# Mutations in a minibinder against an archaeal CBS domain-containing protein

Target, an archaeal CBS domain-containing protein: MSFENIPDKKVSELMTGYVLMVEPELTVLETIEKMMEQNFRCIIVTRMAPYKELGFVTRFDIMEKVIGRGKNPFRVRITEIMDKPVYYIAHDATIREAAKIMGENHVCNLPVKKDGNVIGVISSSDIFNEYLSKTA

Starting design, a 69-residue minibinder: MLTREEIIELAMDGFRDSFLEDVREELEAKGKDAKKIGLDDLTPAELRRYERQSAQWWRVLTAFFADDQ

Predicted structure:
Amino acid sequence: MSFENIPDKKVSELMTGYVLMVEPELTVLETIEKMMEQNFRCIIVTRMAPYKELGFVTRFDIMEKVIGRGKNPFRVRITEIMDKPVYYIAHDATIREAAKIMGENHVCNLPVKKDGNVIGVISSSDIFNEYLSKTA
Amino acid sequence: MLTREEIIELAMDGFRDSFLEDVREELEAKGKDAKKIGLDDLTPAELRRYERQSAQWWRVLTAFFADDQ
Repeated sequence: MSFENIPDKKVSELMTGYVLMVEPELTVLETIEKMMEQNFRCIIVTRMAPYKELGFVTRFDIMEKVIGRGKNPFRVRITEIMDKPVYYIAHDATIREAAKIMGENHVCNLPVKKDGNVIGVISSSDIFNEYLSKTA
Repeated sequence: MLTREEIIELAMDGFRDSFLEDVREELEAKGKDAKKIGLDDLTPAELRRYERQSAQWWRVLTAFFADDQ
């Protein structure tokens, strides 16, 4: 699928503007419970003292690395299933730039940074739905 | 092509197998023969833990796959 006519709208205009952050010591089970309670599809693994972003986990990571492998979610730490590497995008980048990074690196979600902080997540579904809304 | 129910069932089977492997390892660490441990071989405490964790995982999986916003 080609997004040849993807508009120059900024990532910040289309992204989900909040993120769930979890400490690296949480289990996968505890993390999924937090995701469901707060209706999040992705999480940032973060140590708070001193502040350091450690990784990014998506629903796909949970599906592939836990559910599909029959792992015990009470014993697997969230750090064991993080994406490596994590691909970020600036809040003021275009969604065309976001789509390019996603395609080149085979990822469907990018955490969005502003002033050194993750402030949101943009997904390929967000971009695709924007394209469909303009071509309908 | 697997349904959501089939995926959940496979995940629950995987959890059961992993739980039993953990029990087997605990017995081996104590120097005991732990071959072919099944659910019927669990102590009452182990079975209560399995049942509690199994129920919790099932609820989490069910909600996880119902979230389709």

The target site combined a largely hydrophobic helical surface (Leu29, Ile32, Met36, Ile62, Met63 and Ile67), charged residues including Glu33 and Arg59, and a loop running from Gly70 to Arg75. Helix 2 of the starting binder engaged it through Gln53, Gln56, Trp57, Val60, Leu61, Ala63, Phe64 and Phe65, while helix 1 met the loop through Phe15 and Asp22.

Structures and binding outcomes alike were a model's predictions, and none was measured. Each mutant was built on and compared with the incumbent, the best design up to that point.

## p.Val60Ile + p.Phe64Asp

Computed binding went down with this pair of helix 2 mutations, and the starting design was retained. Binder Ile60 kept valine's contacts with target Leu29, Ile32 and Met36, but not Glu33. Binder Phe64 had rested against target Arg59, Ile62 and Ile67, with a backbone hydrogen bond to Arg59, whereas Asp64 only grazed that arginine. Placing a short, charged side chain over a hydrophobic surface was the likelier cause, although neither mutation was tested alone.

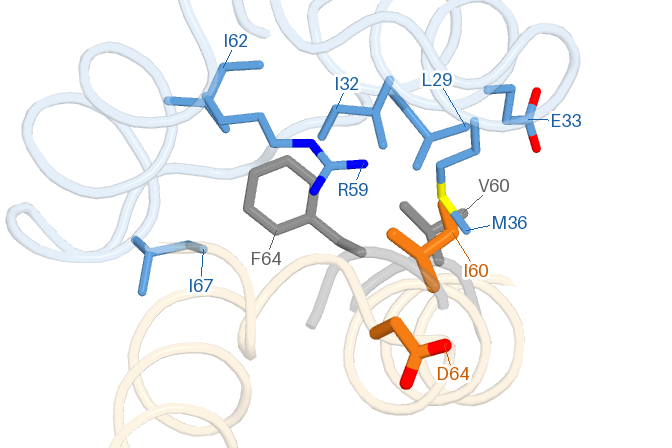
Binder p.Val60Ile + p.Phe64Asp, with old side chains in gray, new ones in orange and target residues, including Ile32, Met36, Arg59 and Ile62, in blue. Throughout, dashed lines are the polar contacts of just the one model drawn; a bond that most other predictions lack is treated as absent in the text.

## p.Gln56Tyr + p.Phe65Asp

This helix 2 mutant was far less likely to bind, by the model, and was discarded. Binder Gln56 had hydrogen-bonded to target Glu33, and binder Phe65 had covered target Met63 and Ile67. The mutant could not be placed reliably, so its contacts were unknown, but a carboxylate would plausibly be costly to bury against those two nonpolar residues.

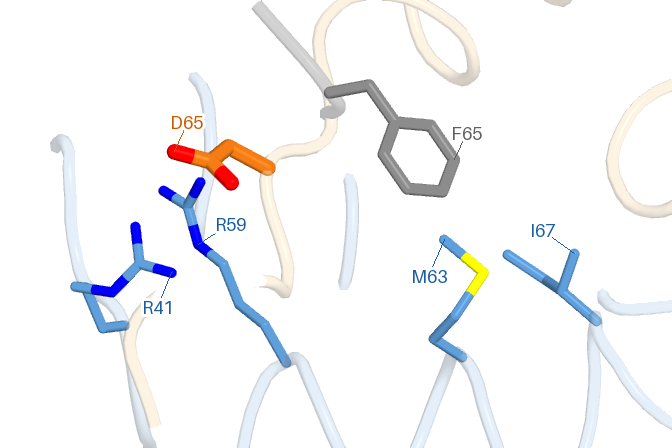
Binder p.Phe65Asp with target Arg41, Arg59, Met63 and Ile67.

## p.Gln56Met + p.Ala63Met

The double methionine mutant was inferior by the score and was not kept. In helix 2, binder Met56 still lay against target Leu29 and Phe74 but lacked glutamine's hydrogen bond to Glu33. The methionine at binder position 63 reached only target Met36, as alanine had. Target Ile67 lost binder Trp57 and Phe64 as partners and gained Ala11. Either this rearrangement or the missing hydrogen bond could have contributed.

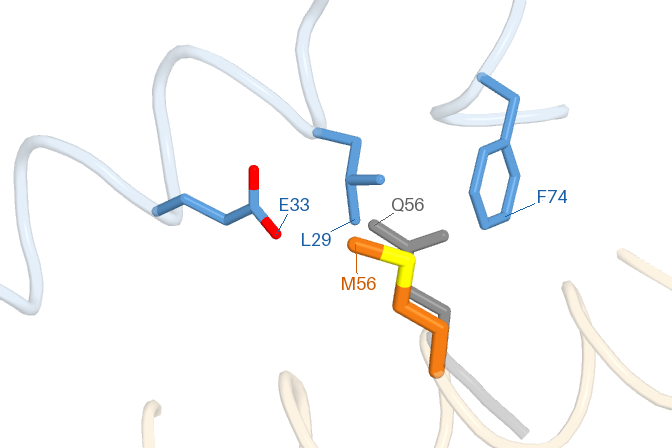
Binder p.Gln56Met beside target Leu29, Glu33 and Phe74.

## p.Gln56Thr + p.Phe64Gln

These mutations lowered computed binding, leaving the incumbent in place. The shorter binder Thr56 touched target Leu29 and Phe74 without bonding to Glu33. Binder Gln64 preserved the contact and backbone hydrogen bond with target Arg59 but gave up Ile62 and Ile67. The backbone bond thus did not require phenylalanine, whereas the broader nonpolar contact apparently depended on its ring.

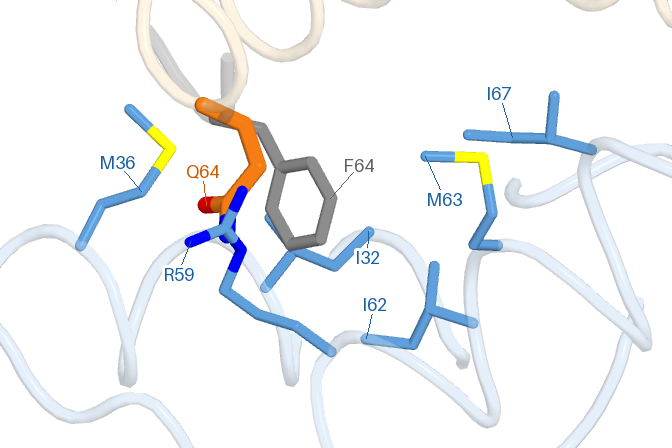
Binder p.Phe64Gln with target residues including Arg59, Ile62 and Ile67.

## p.Gly14Leu + p.Trp57Ile

Computed binding fell sharply for this mutant, which was rejected. Binder Trp57, in helix 2, had spanned target Leu29, Ile32, Val66, Ile67 and Pro73, while binder Gly14, in helix 1, had just brushed target Gly70. No dependable complex was predicted. A branched isoleucine may have substituted poorly for the flat ring, or leucine may have crowded the target loop.

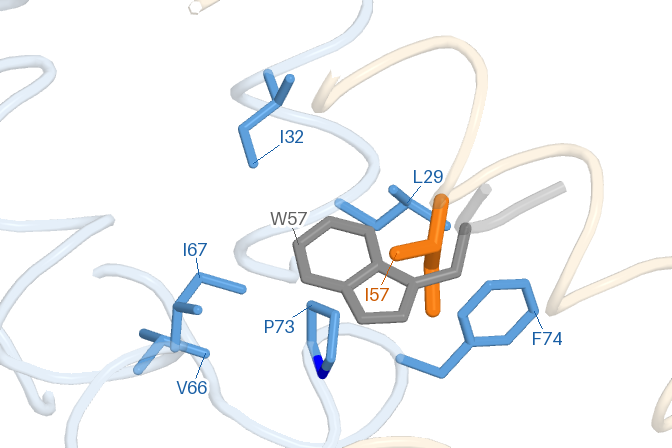
Binder p.Trp57Ile among target Leu29, Ile32, Val66, Ile67, Pro73 and Phe74.

## p.Leu61Asn + p.Gln69Thr

By the score, this pair was far inferior to the incumbent and was dropped. Binder Leu61, in helix 2, had leaned on target Ile67, which Asn61 scarcely reached. Binder Phe64 also lost that isoleucine, and new helix 1 contacts with target Met63 and Ile67 did not compensate. Because binder residue 69 made no persistent contact in either form, the polar residue at position 61 was the more probable cause.

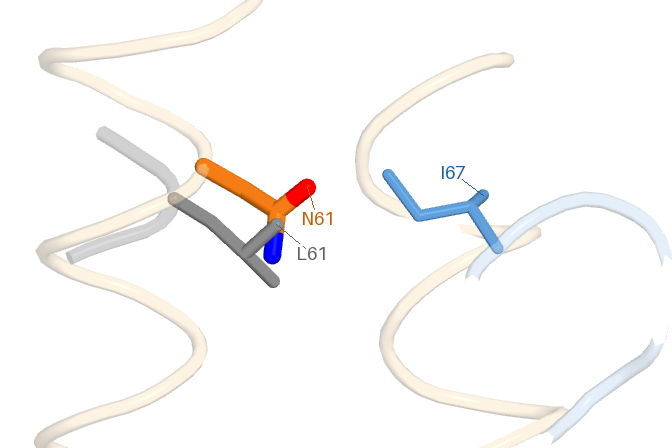
Binder p.Leu61Asn next to target Ile67.

## p.Asp22Asn + p.Asp67Asn

Computed binding went up with these two asparagines, and the mutant became the incumbent. In helix 1, binder Asp22 had formed a salt bridge with target Arg75; Asn22 instead hydrogen-bonded to both Asn72 and Arg75. In the binder's tail, Asn67 made a backbone hydrogen bond with target Arg41, which aspartate had only skimmed. Binder Ser18 also gained a hydrogen bond to the backbone of target Gly70, and binder Asp68 a salt bridge with target Arg41. Amides both donate and accept hydrogen bonds, which may have suited these polar edges, but the two contributions were not separated.

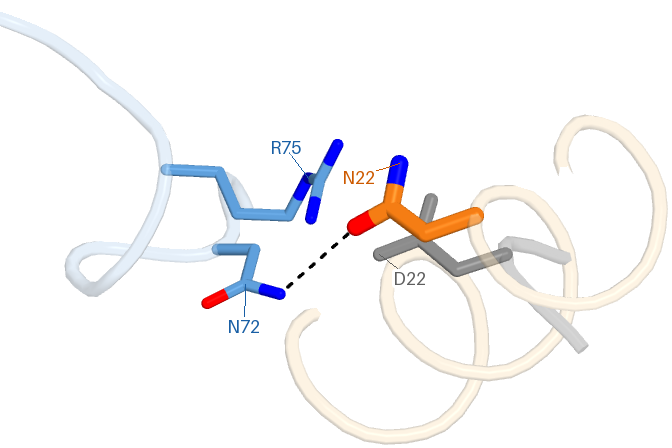
Binder p.Asp22Asn with target Asn72 and Arg75.

## p.Phe15Lys + p.Ala63Ser

The model rated this mutant much less likely to bind than the new incumbent, which was retained. Binder Phe15, in helix 1, had lain against target Asn72 and Phe74, whereas binder Ala63 had made only marginal contact with target Met36. Exchanging the ring for a flexible, charged lysine seemed the greater disturbance, although there was no reliable structure to support this.

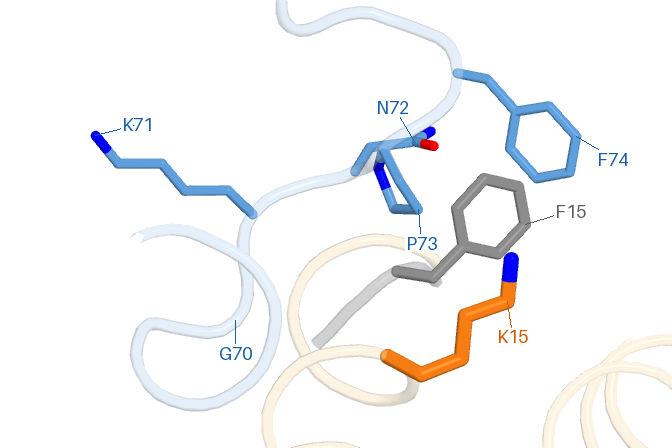
Binder p.Phe15Lys beside the target loop from Gly70 to Phe74.

## p.Met12Leu + p.Trp57Tyr

Computed binding was essentially unchanged by these mutations, and neither was carried forward. Binder residue 12, in helix 1, had no stable target contact before or after. Of tryptophan's target partners, binder Tyr57 kept only Pro73. The hydrogen bond from binder Asn22 to target Arg75 and the tail's links to target Arg41 also disappeared. The contacts did not explain why these losses cost so little.

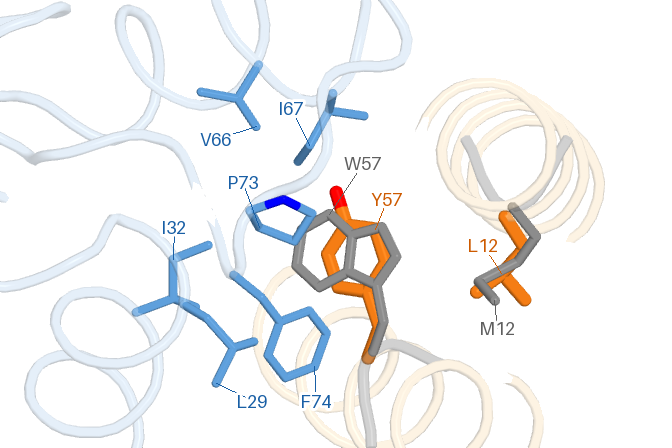
Binder p.Met12Leu + p.Trp57Tyr with target residues including Leu29, Ile67 and Pro73.

## p.Glu28Ile + p.Trp57Tyr

This mutant was comparable by the score and did not displace the incumbent. Binder position 28, in helix 1, engaged the target steadily as neither glutamate nor isoleucine. Binder Tyr57 sat against target Pro73 and Phe74, and the same polar links to target Arg75 and Arg41 were lost. Binder Phe64 picked up target Ile32, perhaps covering some of the surface vacated by tryptophan.

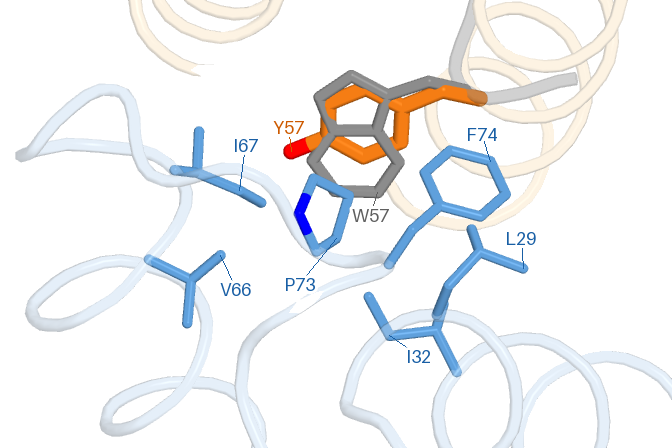
Binder p.Trp57Tyr with target residues including Ile32, Pro73 and Phe74.

## p.Ser18Tyr + p.Trp57Met

A large drop in computed binding followed these mutations, and both were discarded. Binder Ser18 had fitted against target Asn72 while bonding to the Gly70 backbone, and binder Trp57 had bridged the target's helices and loop. The mutant's placement was too uncertain to assign contacts. Tyrosine may have been too bulky at position 18, or methionine too flexible to replace an aromatic ring at position 57.

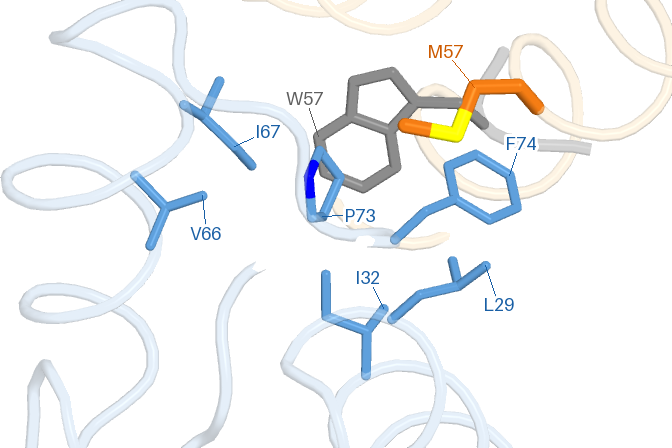
Binder p.Trp57Met amid target Leu29, Ile32, Val66, Ile67, Pro73 and Phe74.

## p.Ile7Lys + p.Gln56Arg

With these two basic residues the design was more likely to bind, by the model, and it became the incumbent. Binder Arg56 preserved glutamine's contacts with target Leu29 and Phe74 and replaced the hydrogen bond to Glu33 with a salt bridge. Binder Lys7, in helix 1, only grazed target Ile67, as isoleucine had. Arginine, with its nonpolar stem and charged tip, was therefore the likelier contributor, though it was not tested alone.

Nearby contacts also shifted. Binder Ala11 replaced Leu61 against target Ile67, binder Phe64 gained target Ile32, and binder Trp57 lost target Val66. The hydrogen bond from binder Ser18 moved from the backbone of target Gly70 to that of Asn72.

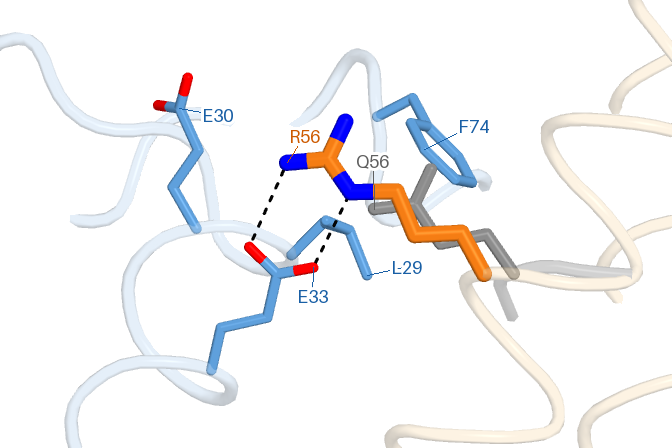
Binder p.Gln56Arg with target Leu29, Glu30, Glu33 and Phe74.

## p.Met1His + p.Glu6Gln

This pair left computed binding about level and was not adopted. Neither the binder's first residue nor position 6, in helix 1, made lasting contact with the target in either design, consistent with the neutral result.

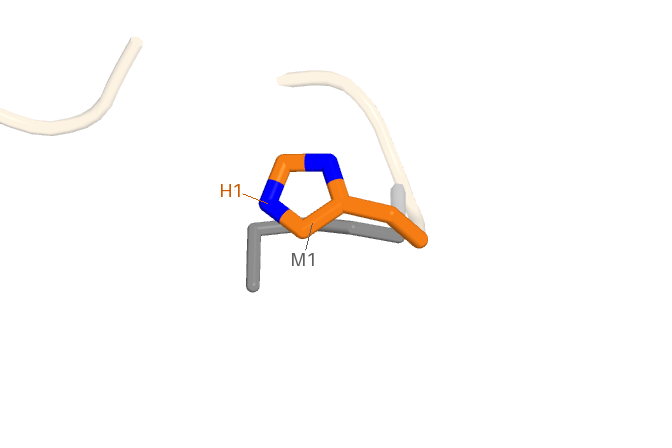
Binder p.Met1His, with no target residue near enough to be drawn.

## p.Ala11Gly + p.Trp57Tyr

By the model, this mutant was about as likely to bind as the incumbent, which stayed. Without alanine's methyl group, binder Gly11 in helix 1 hardly touched target Ile67. Binder Tyr57 held target Pro73 and Phe74 but released Leu29, Ile32 and Ile67. Binder Leu61 and Phe64 both gained contact with target Ile67, possibly offsetting those losses.

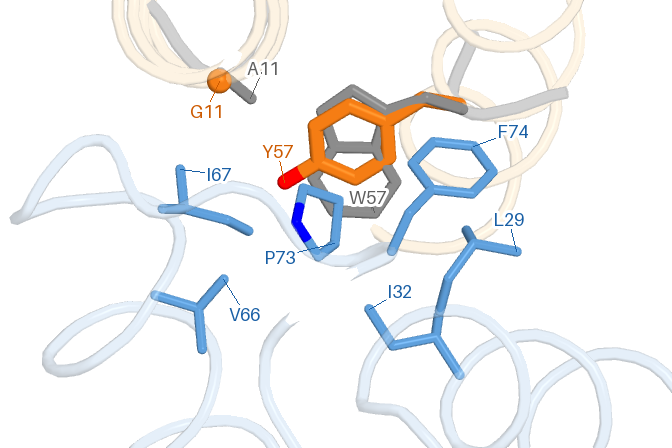
Binder p.Ala11Gly + p.Trp57Tyr with target residues including Ile67, Pro73 and Phe74.

## p.Phe15Tyr + p.Phe65Gln

This combination was markedly inferior by the score and was rejected. Binder Tyr15 retained the contacts with target Asn72 and Phe74, but binder Gln65 largely withdrew from target Met63 and Ile67. Binder Ser18 and Asn22 also lost their hydrogen bonds to target Asn72. Reduced hydrophobic cover at position 65 would fit the earlier aspartate result, although the added hydroxyl at position 15 might also have disturbed bonding to the loop.

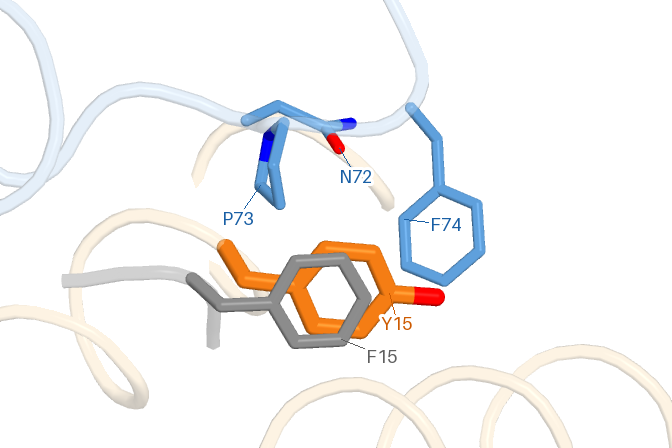
Binder p.Phe15Tyr beside target Asn72, Pro73 and Phe74.

## p.Phe15Pro + p.Phe64Tyr

Computed binding went down steeply with these mutations, and the incumbent stood. Binder Phe15 had covered target Asn72 and Phe74, and binder Phe64 had nestled among target Ile32, Met36, Arg59, Ile62 and Met63. The mutant yielded no trustworthy arrangement. Proline could have distorted helix 1 as well as removing a ring, and tyrosine could have brought a hydroxyl into mostly nonpolar surroundings.

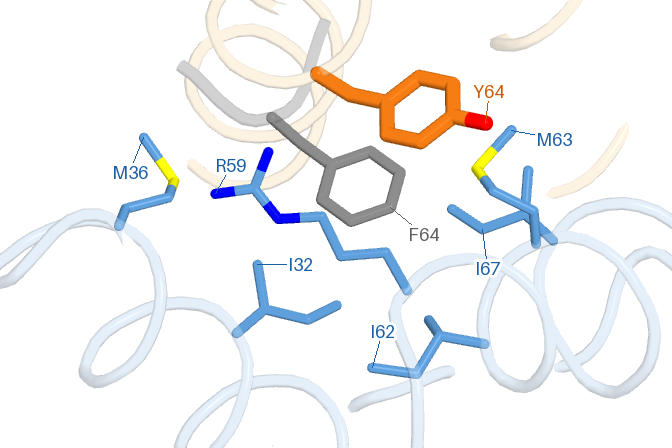
Binder p.Phe64Tyr among target Ile32, Met36, Arg59, Ile62, Met63 and Ile67.

## Final design: p.Ile7Lys + p.Asp22Asn + p.Gln56Arg + p.Asp67Asn

Sequence of the best design: MLTREEKIELAMDGFRDSFLENVREELEAKGKDAKKIGLDDLTPAELRRYERQSARWWRVLTAFFANDQ

This design was superior to the starting one by the score, and its interface was predicted with confidence. Binder Asp68 now formed its salt bridge with target Arg59.

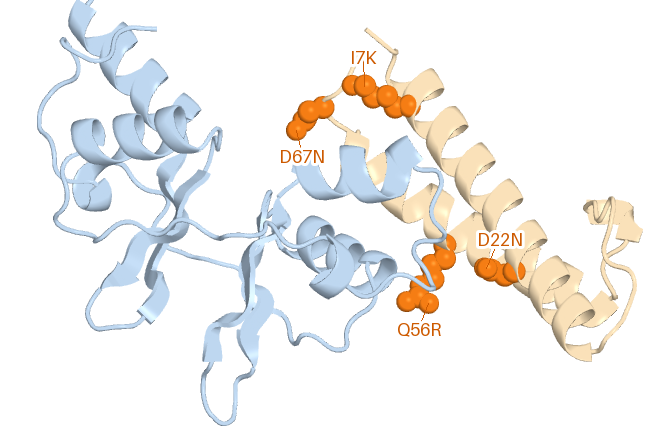
The final complex, with the target in pale blue, the binder in pale orange and side chains that differ from the start as orange spheres.

## What the predictions favored

The predictions favored a hydrophobic face on binder helix 2: Val60 against target Leu29 and Ile32, Leu61 near target Ile67, Phe64 by target Met36 and Ile62, and Phe65 over target Met63 and Ile67. Binder position 57 appeared to prefer an aromatic ring beside target Pro73, with tyrosine serving about as well as tryptophan.

Around this core, the preferred design paired binder Arg56 with target Glu33. It met the target loop with Phe15, a small Ser18 and a hydrogen-bonding Asn22, and carried asparagine at position 67 in its tail.

Disfavored mutants carried polar or charged residues at binder positions 61, 64 or 65, isoleucine or methionine at 57, bulky residues at 14 or 18, replacements for Phe15, or residues at 56 that lost the bond to target Glu33. Because every mutant contained two mutations, these preferences remained inferences at the level of single positions.